Tuning a nanobody against an ABM domain-containing protein

The target, an ABM domain-containing protein from Eubacteriales: MSDNINLLVTYTIKGNKRQEFLAAVNQIDLVRKTRKETGNKEYRYLLPIDNYAQIVLIESWTDEECLNRHRETEHFKELVKIKEKYVINTSTENFKII

The starting nanobody: QVQLVESGGGLVQAGGSLRLSCVVSGSISGIYKMGWYRQAPGKQRELVAAITSDGSTSYVDSVKGRFTISKDNAKKTVYLQMNSLKPEDTADYFCNLIDLQYNLDDVWGQGTQVTVSS

Here is the predicted structure of the unmutated complex.
Amino acid sequence: MSDNINLLVTYTIKGNKRQEFLAAVNQIDLVRKTRKETGNKEYRYLLPIDNYAQIVLIESWTDEECLNRHRETEHFKELVKIKEKYVINTSTENFKII
Amino acid sequence: QVQLVESGGGLVQAGGSLRLSCVVSGSISGIYKMGWYRQAPGKQRELVAAITSDGSTSYVDSVKGRFTISKDNAKKTVYLQMNSLKPEDTADYFCNLIDLQYNLDDVWGQGTQVTVSS
């Protein structure tokens, strides 16, 4: 049974700055730090081949408590500053693995 | 569910002023970015001004010095003070909210019309 929280997050990035967003994320070592958190099951950025302004994040967490703790980490607070600078639209879908 | 309701639009003479209000209903995170966009007939919607939850602001060049975005946290309201209005400012104005903490979907208001006559 998949009781995980599974999110597909689509960011639209302003201007032609998708690579700058990714460079900022890499500079703070976000993916590695997030994957070490208790309850993280997936944390992966994807680049849509048909929309160069978008970045997709797939993330999976054991439960909402783990996801809430993620939002209190220092690397999450750094990510918020990156999002403030680059993101002009956010859309999130919940999904289940059957 | 978060909803945004704009008000304050109307007909105004060139050189005049209007203040738009965007009232947020529902629960919002402590970390967000709100903005005003405008869309003239046949044009794409464009960002006019934005304000973050920490108070930082930004403006498109065509409105700098004339428009001011501000917020009142107690009233959960974001304002756009528009001074020295020009006919080219005529558009539907839309309020938008981006949640930076929880990645909730963006929220848009229904818009308020501003018409600037010469």

The site combines a helical surface of the target, including R71, V80, K83 and E84, with strands carrying V9, Y11 and I88 through T92. The nanobody meets it mostly through its CDR3 loop, with help from CDR1 and CDR2. Numbering runs sequentially along each chain rather than following an antibody scheme.

All structures and binding effects here are computed estimates that only experiments could confirm. Each step mutates the reference, meaning the best binder so far, and is compared with it.

Problem: True or false: L100->H strengthens predicted binding.

Solution: False; predicted binding gets weaker. In CDR3, L100 rests against target K83 and E84, and its backbone hydrogen-bonds to K83. The histidine variant has no reliable pose. A polar ring may suit the carbon stems of those side chains less well than leucine does.

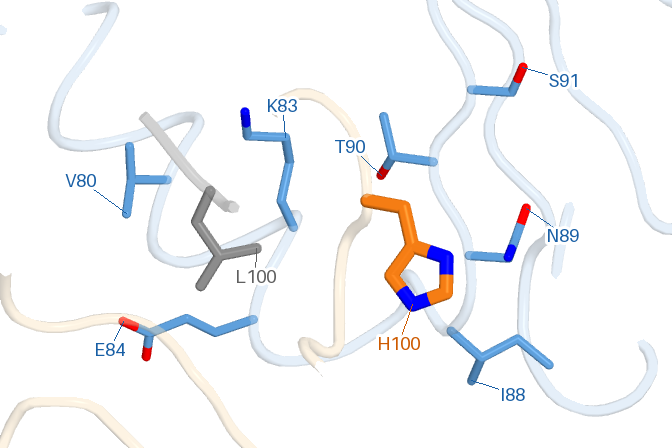
L100->H laid onto the reference pose near target V80, K83 and E84, with the old side chain gray, the new one orange and target residues blue. Each close-up shows one of several predicted models, with close polar atoms joined by dashes; the text counts only contacts that most of the models share.

Problem: Real talk, is Y102->E bad news for binding?

Solution: Yes, modelled binding suffers. The CDR3 tyrosine lies against target R71. Glutamate could in principle pair with that arginine, but the variant's placement is uncertain, suggesting that opposite charge is no substitute for the ring.

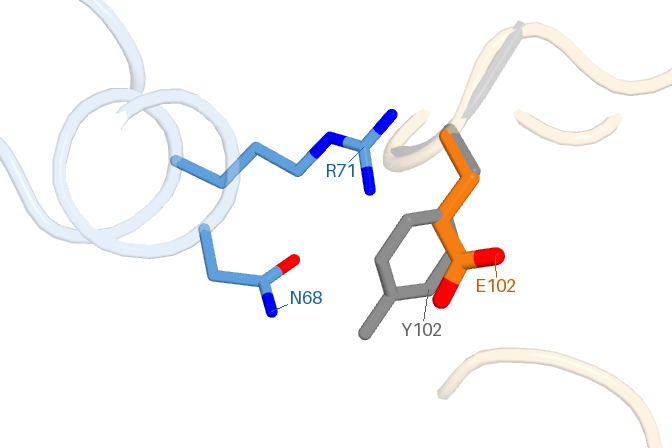
Y102->E beside target N68 and R71.

Problem: Does binding get worse or better with L100->F/Y102->H?

Solution: Worse, the prediction says. Both substitutes are rings, yet replacing the leucine at target K83 and E84 and the tyrosine at target R71 leaves no dependable pose. The two effects cannot be separated here.

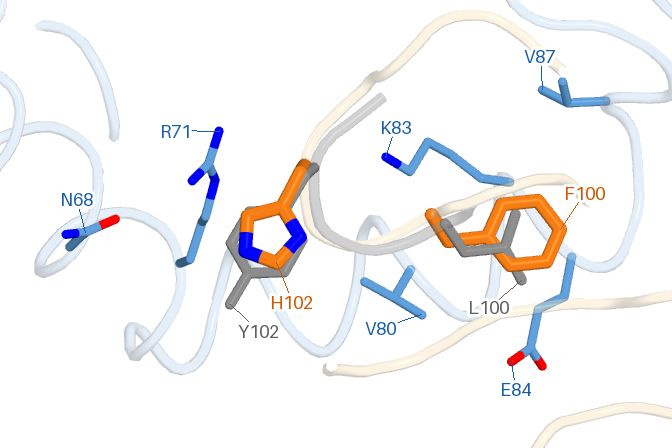
L100->F/Y102->H with target R71, V80, K83 and E84.

Problem: In what direction, if any, would Y102->I move binding?

Solution: Downward, as computed, and with no trustworthy pose. Isoleucine is hydrophobic but lacks tyrosine's flat face and hydroxyl, so greasiness alone seems insufficient beside target R71.

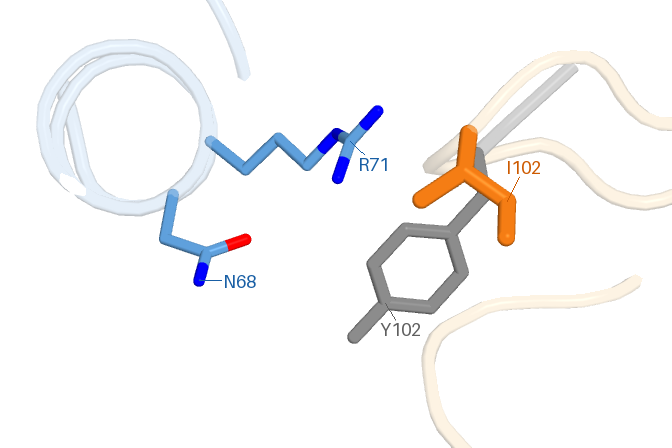
Y102->I next to target N68 and R71.

Problem: True or false: L104->R strengthens predicted binding.

Solution: True, predicted binding improves, and this becomes the reference. In CDR3, L104 only grazes target T90, and arginine grazes T90 and T92. A charged side chain may suit a position so little engaged, but the contacts do not explain the gain.

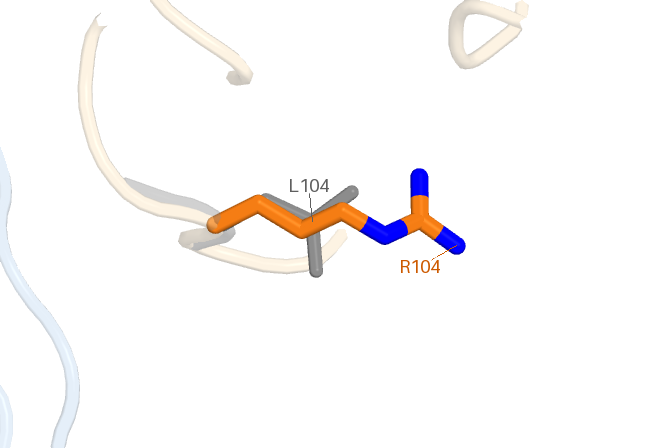
L104->R, with no target residue close enough to draw.

Problem: Is I98->G bad news for binding?

Solution: No, good news: modelled binding rises, and G98 joins R104 in the reference. CDR3's I98 leans on target I88, whereas glycine makes no lasting contact. Meanwhile binder W108 gains a hydrogen bond to target N89, and binder D106 loses its own bond to N89 and its packing against target T90. Removing the side chain perhaps lets the loop settle differently along the strand.

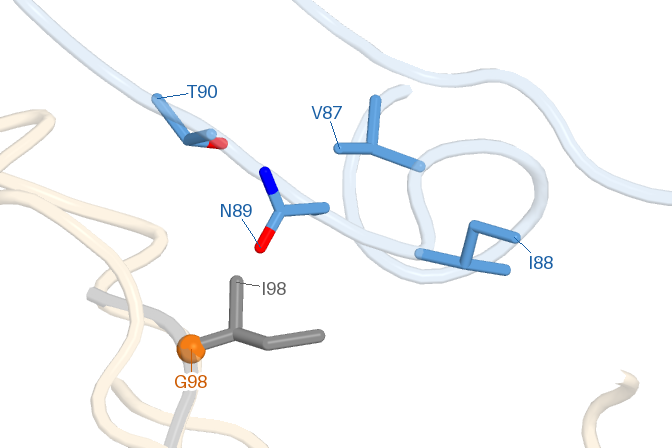
I98->G near target V87, I88, N89 and T90.

Problem: Can you tell whether binding gets worse or better with L100->D/N103->H?

Solution: Far worse in the model, with a different pose. D100 keeps the backbone bond to target K83 and adds a bond to the T90 backbone, but loses leucine's packing. Further along CDR3, H103 retains asparagine's contacts with target V9, Y11 and K83 and bonds to E59, while giving up packing against T90 and a backbone bond to T92. The new bonds apparently do not cover the losses, though neither mutation can be blamed alone.

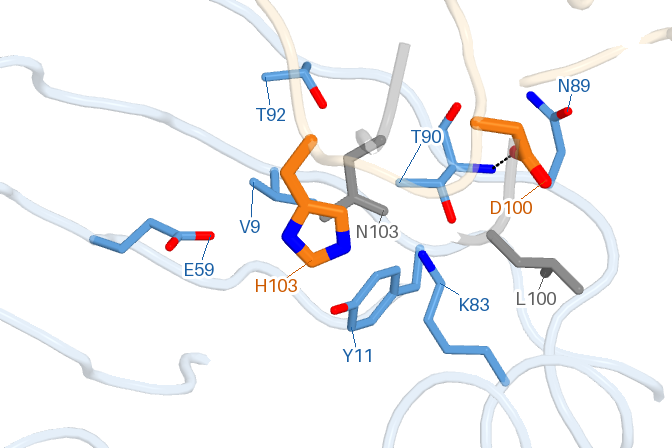
L100->D/N103->H among target V9, Y11, E59, K83, T90 and T92.

Problem: Which way, if any, would D105->F move binding?

Solution: Sharply downward, by prediction. In CDR3, D105 sits against target S91 and hydrogen-bonds to the T92 backbone. Phenylalanine's bulky side chain cannot make that bond, which may be why no convincing pose emerges.

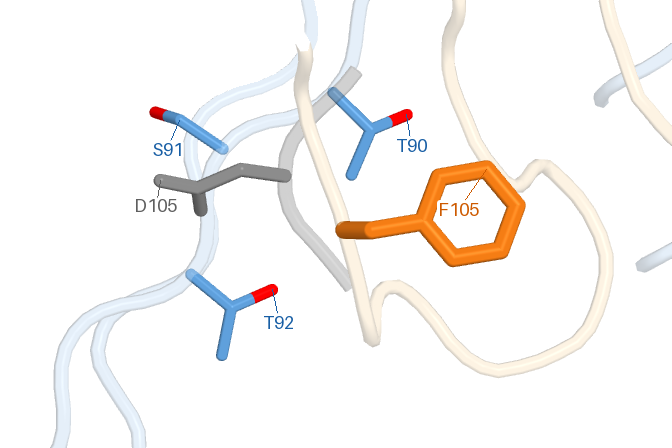
D105->F beside target T90, S91 and T92.

Problem: True or false: D105->E strengthens predicted binding.

Solution: False; predicted binding gets much weaker. Glutamate touches target N94 instead of S91 and T92, and the pose shifts. Binder Y102 gains a backbone bond to target R71, but binder K33 and W108 lose their bonds to target E84 and N89, respectively. With charge unchanged, aspartate's shorter reach appears to matter.

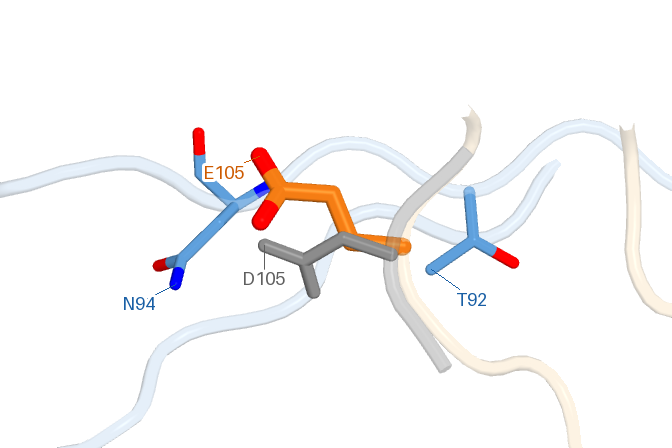
D105->E near target T92 and N94, with the old binder laid onto the new pose.

Problem: Honestly, is N96->T bad news for binding?

Solution: Yes, computed binding suffers badly. At the base of CDR3, N96 merely brushes target I88 and N89, and threonine has no consistent contact. So small a change in contacts does not explain the drop; asparagine might help shape the loop.

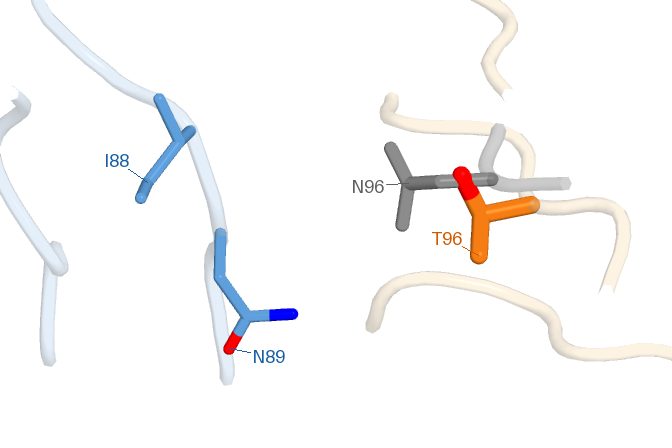
N96->T with target I88 and N89.

Problem: Does binding get worse or better with S56->V/D106->S?

Solution: Better, the model suggests, and both mutations enter the reference. Position 56 in CDR2 has no persistent target contact before or after. In CDR3, S106 preserves aspartate's packing against target N89 and its bonds to the T90 backbone. Binder K33 loses its bond to target V87, and binder D105 its packing against target S91. A small neutral residue may fit this strand better, but neither mutation is tested alone.

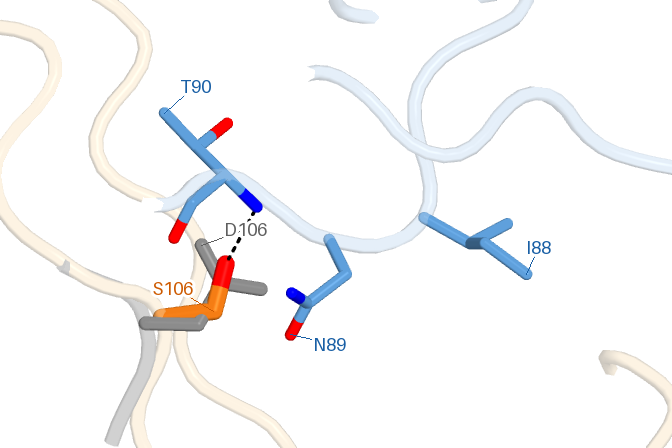
D106->S alongside target I88, N89 and T90.

Problem: In what direction, if any, would K33->Y move binding?

Solution: Steeply downward, as modelled. In CDR1, K33 lies against target E84 and bonds to its backbone. Tyrosine bonds to the backbone of target V87 and I88 instead. Losing the packing and positive charge beside acidic E84 is a plausible cost.

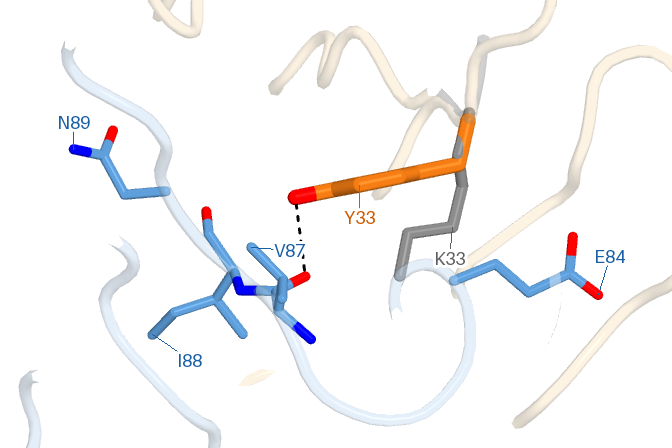
K33->Y near target E84, V87 and I88.

Problem: True or false: S106->R strengthens predicted binding.

Solution: False; predicted binding is far weaker, and the pose is uncertain. Serine nestles against target N89 and bonds to the T90 backbone. Where two backbones run this close, there may be no room for arginine.

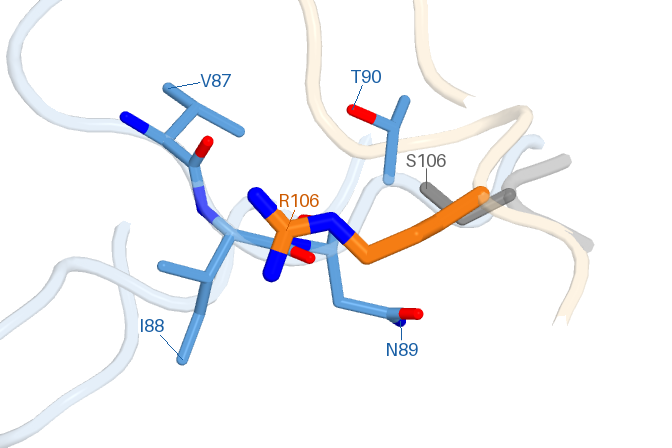
S106->R laid onto the reference pose by target I88, N89 and T90.

Problem: Real talk, is L100->E/D105->Y bad news for binding?

Solution: Yes, expected binding falls a long way, and the pose changes. Leucine's contacts with target V80, K83 and E84 vanish, while Y105 only skims target T92, where aspartate makes a hydrogen bond. Repulsion between binder E100 and target E84 could contribute, though either mutation might drive the loss.

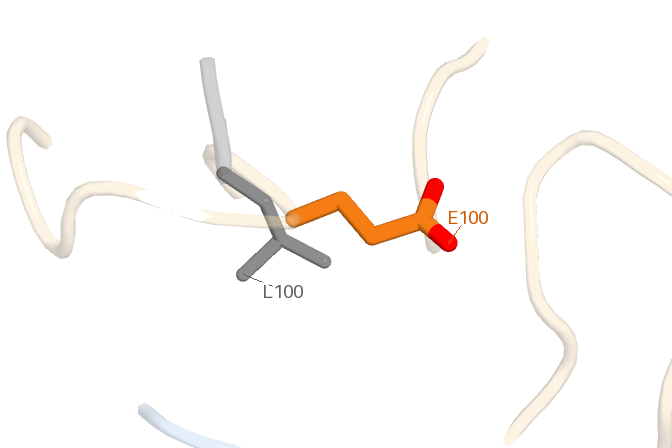
L100->E with the old binder laid onto the new pose and no target residue near enough to draw.

Problem: Can you tell whether binding gets worse or better with L100->Y?

Solution: Much worse, by prediction, with no reliable pose. Leucine fits against target V80, K83 and E84, and a longer, rigid ring probably matches that surface poorly.

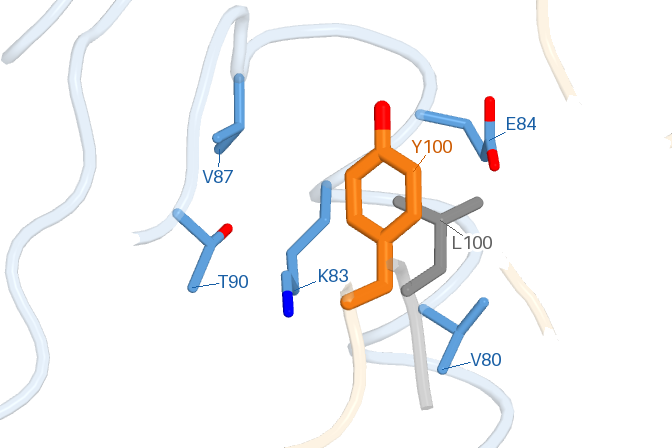
L100->Y with target V80, K83 and E84.

Problem: Which way, if any, would Y102->E move binding in the current reference?

Solution: Far downward in the model. Tyrosine still rests on target R71, and glutamate again leaves the pose unresolved. The intervening mutations do not seem to make the ring dispensable.

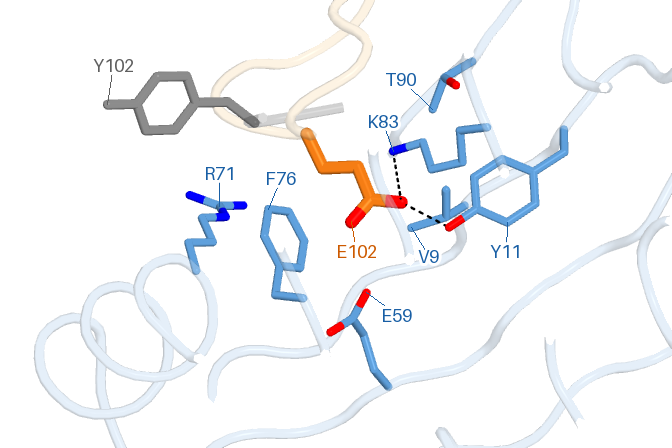
Y102->E amid target Y11, E59, R71, F76 and K83.

Problem: True or false: R104->P strengthens predicted binding.

Solution: False; predicted binding drops greatly, with no dependable pose. Arginine hardly reaches target T90, so lost contact explains little. Proline restricts the backbone and may distort the loop between binder N103 and D105, which both bond to the target.

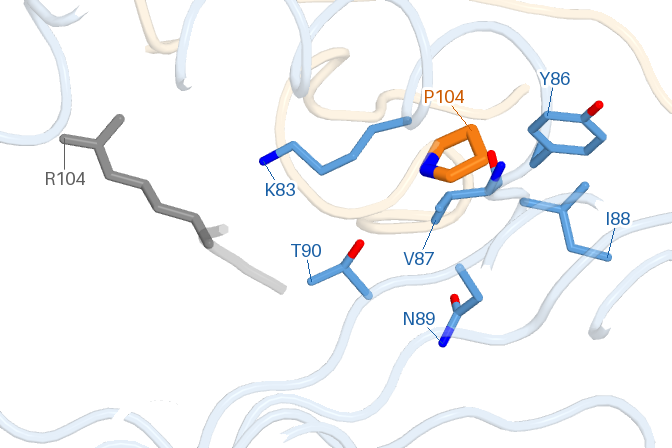
R104->P laid onto the reference pose near target K83, N89 and T90.

Problem: Is D105->S/S106->Q bad news for binding?

Solution: Yes, computed binding suffers heavily, and no clear pose emerges. D105 and S106 hold the target backbone at T92 and T90, respectively. Serine may be too short for the first job, or glutamine too long for the second.

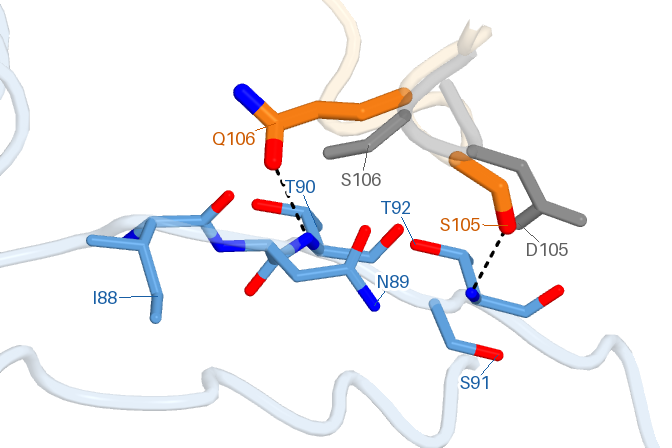
D105->S/S106->Q along target I88 through T92.

Problem: Does binding get worse or better with D54->G/L100->F?

Solution: Far worse, as modelled, with uncertain placement. D54 in CDR2 has no stable target contact, while L100 engages target V80, K83 and E84. The other rings tried at position 100 make phenylalanine the likelier culprit, but glycine could also loosen CDR2.

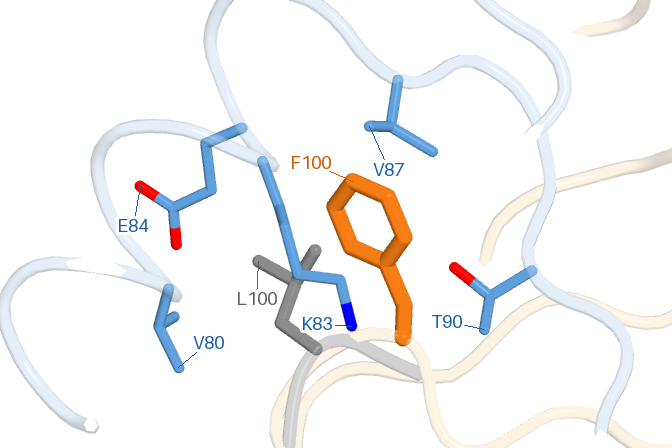
L100->F beside target V80, K83 and E84.

The best design carries S56->V/I98->G/L104->R/D106->S. It is predicted to bind far better than the start, and its interface is modelled with confidence.

Its sequence: QVQLVESGGGLVQAGGSLRLSCVVSGSISGIYKMGWYRQAPGKQRELVAAITSDGVTSYVDSVKGRFTISKDNAKKTVYLQMNSLKPEDTADYFCNLGDLQYNRDSVWGQGTQVTVSS

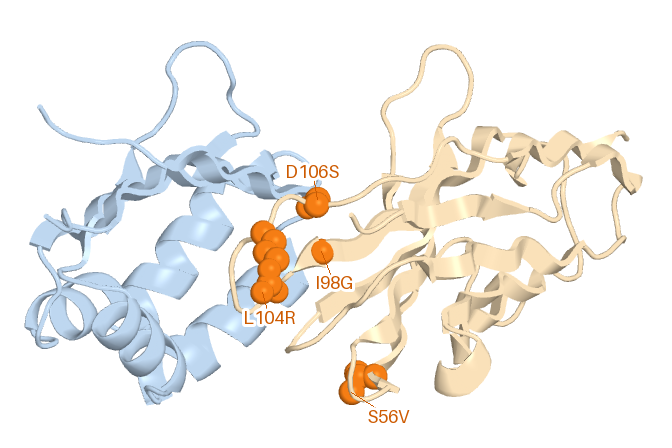
The whole final complex, with the target pale blue, the binder pale orange and side chains that differ from the start as orange spheres.

So what does this target want? On its helical surface, the predictions favor a binder with leucine at 100 against target V80, K83 and E84, tyrosine at 102 against target R71, and lysine at 33 beside target E84.

Along the strands, they favor short polar side chains. Binder N103 reaches target V9, Y11 and T90, although it is never varied alone, while binder D105 and S106 bond to the target backbone at T92 and T90. The framework adds Y37 against target I88 and W108 bonded to target N89. At binder positions with little direct contact, the preferences are asparagine at 96, glycine at 98 and arginine at 104, with valine at 56 of unknown individual value.

The predictions argue against rings or acids at 100, giving up Y102 or K33, longer side chains at 105 or 106, proline at 104 and threonine at 96. Fit appears to count for more here than simply matching charges or forming new hydrogen bonds.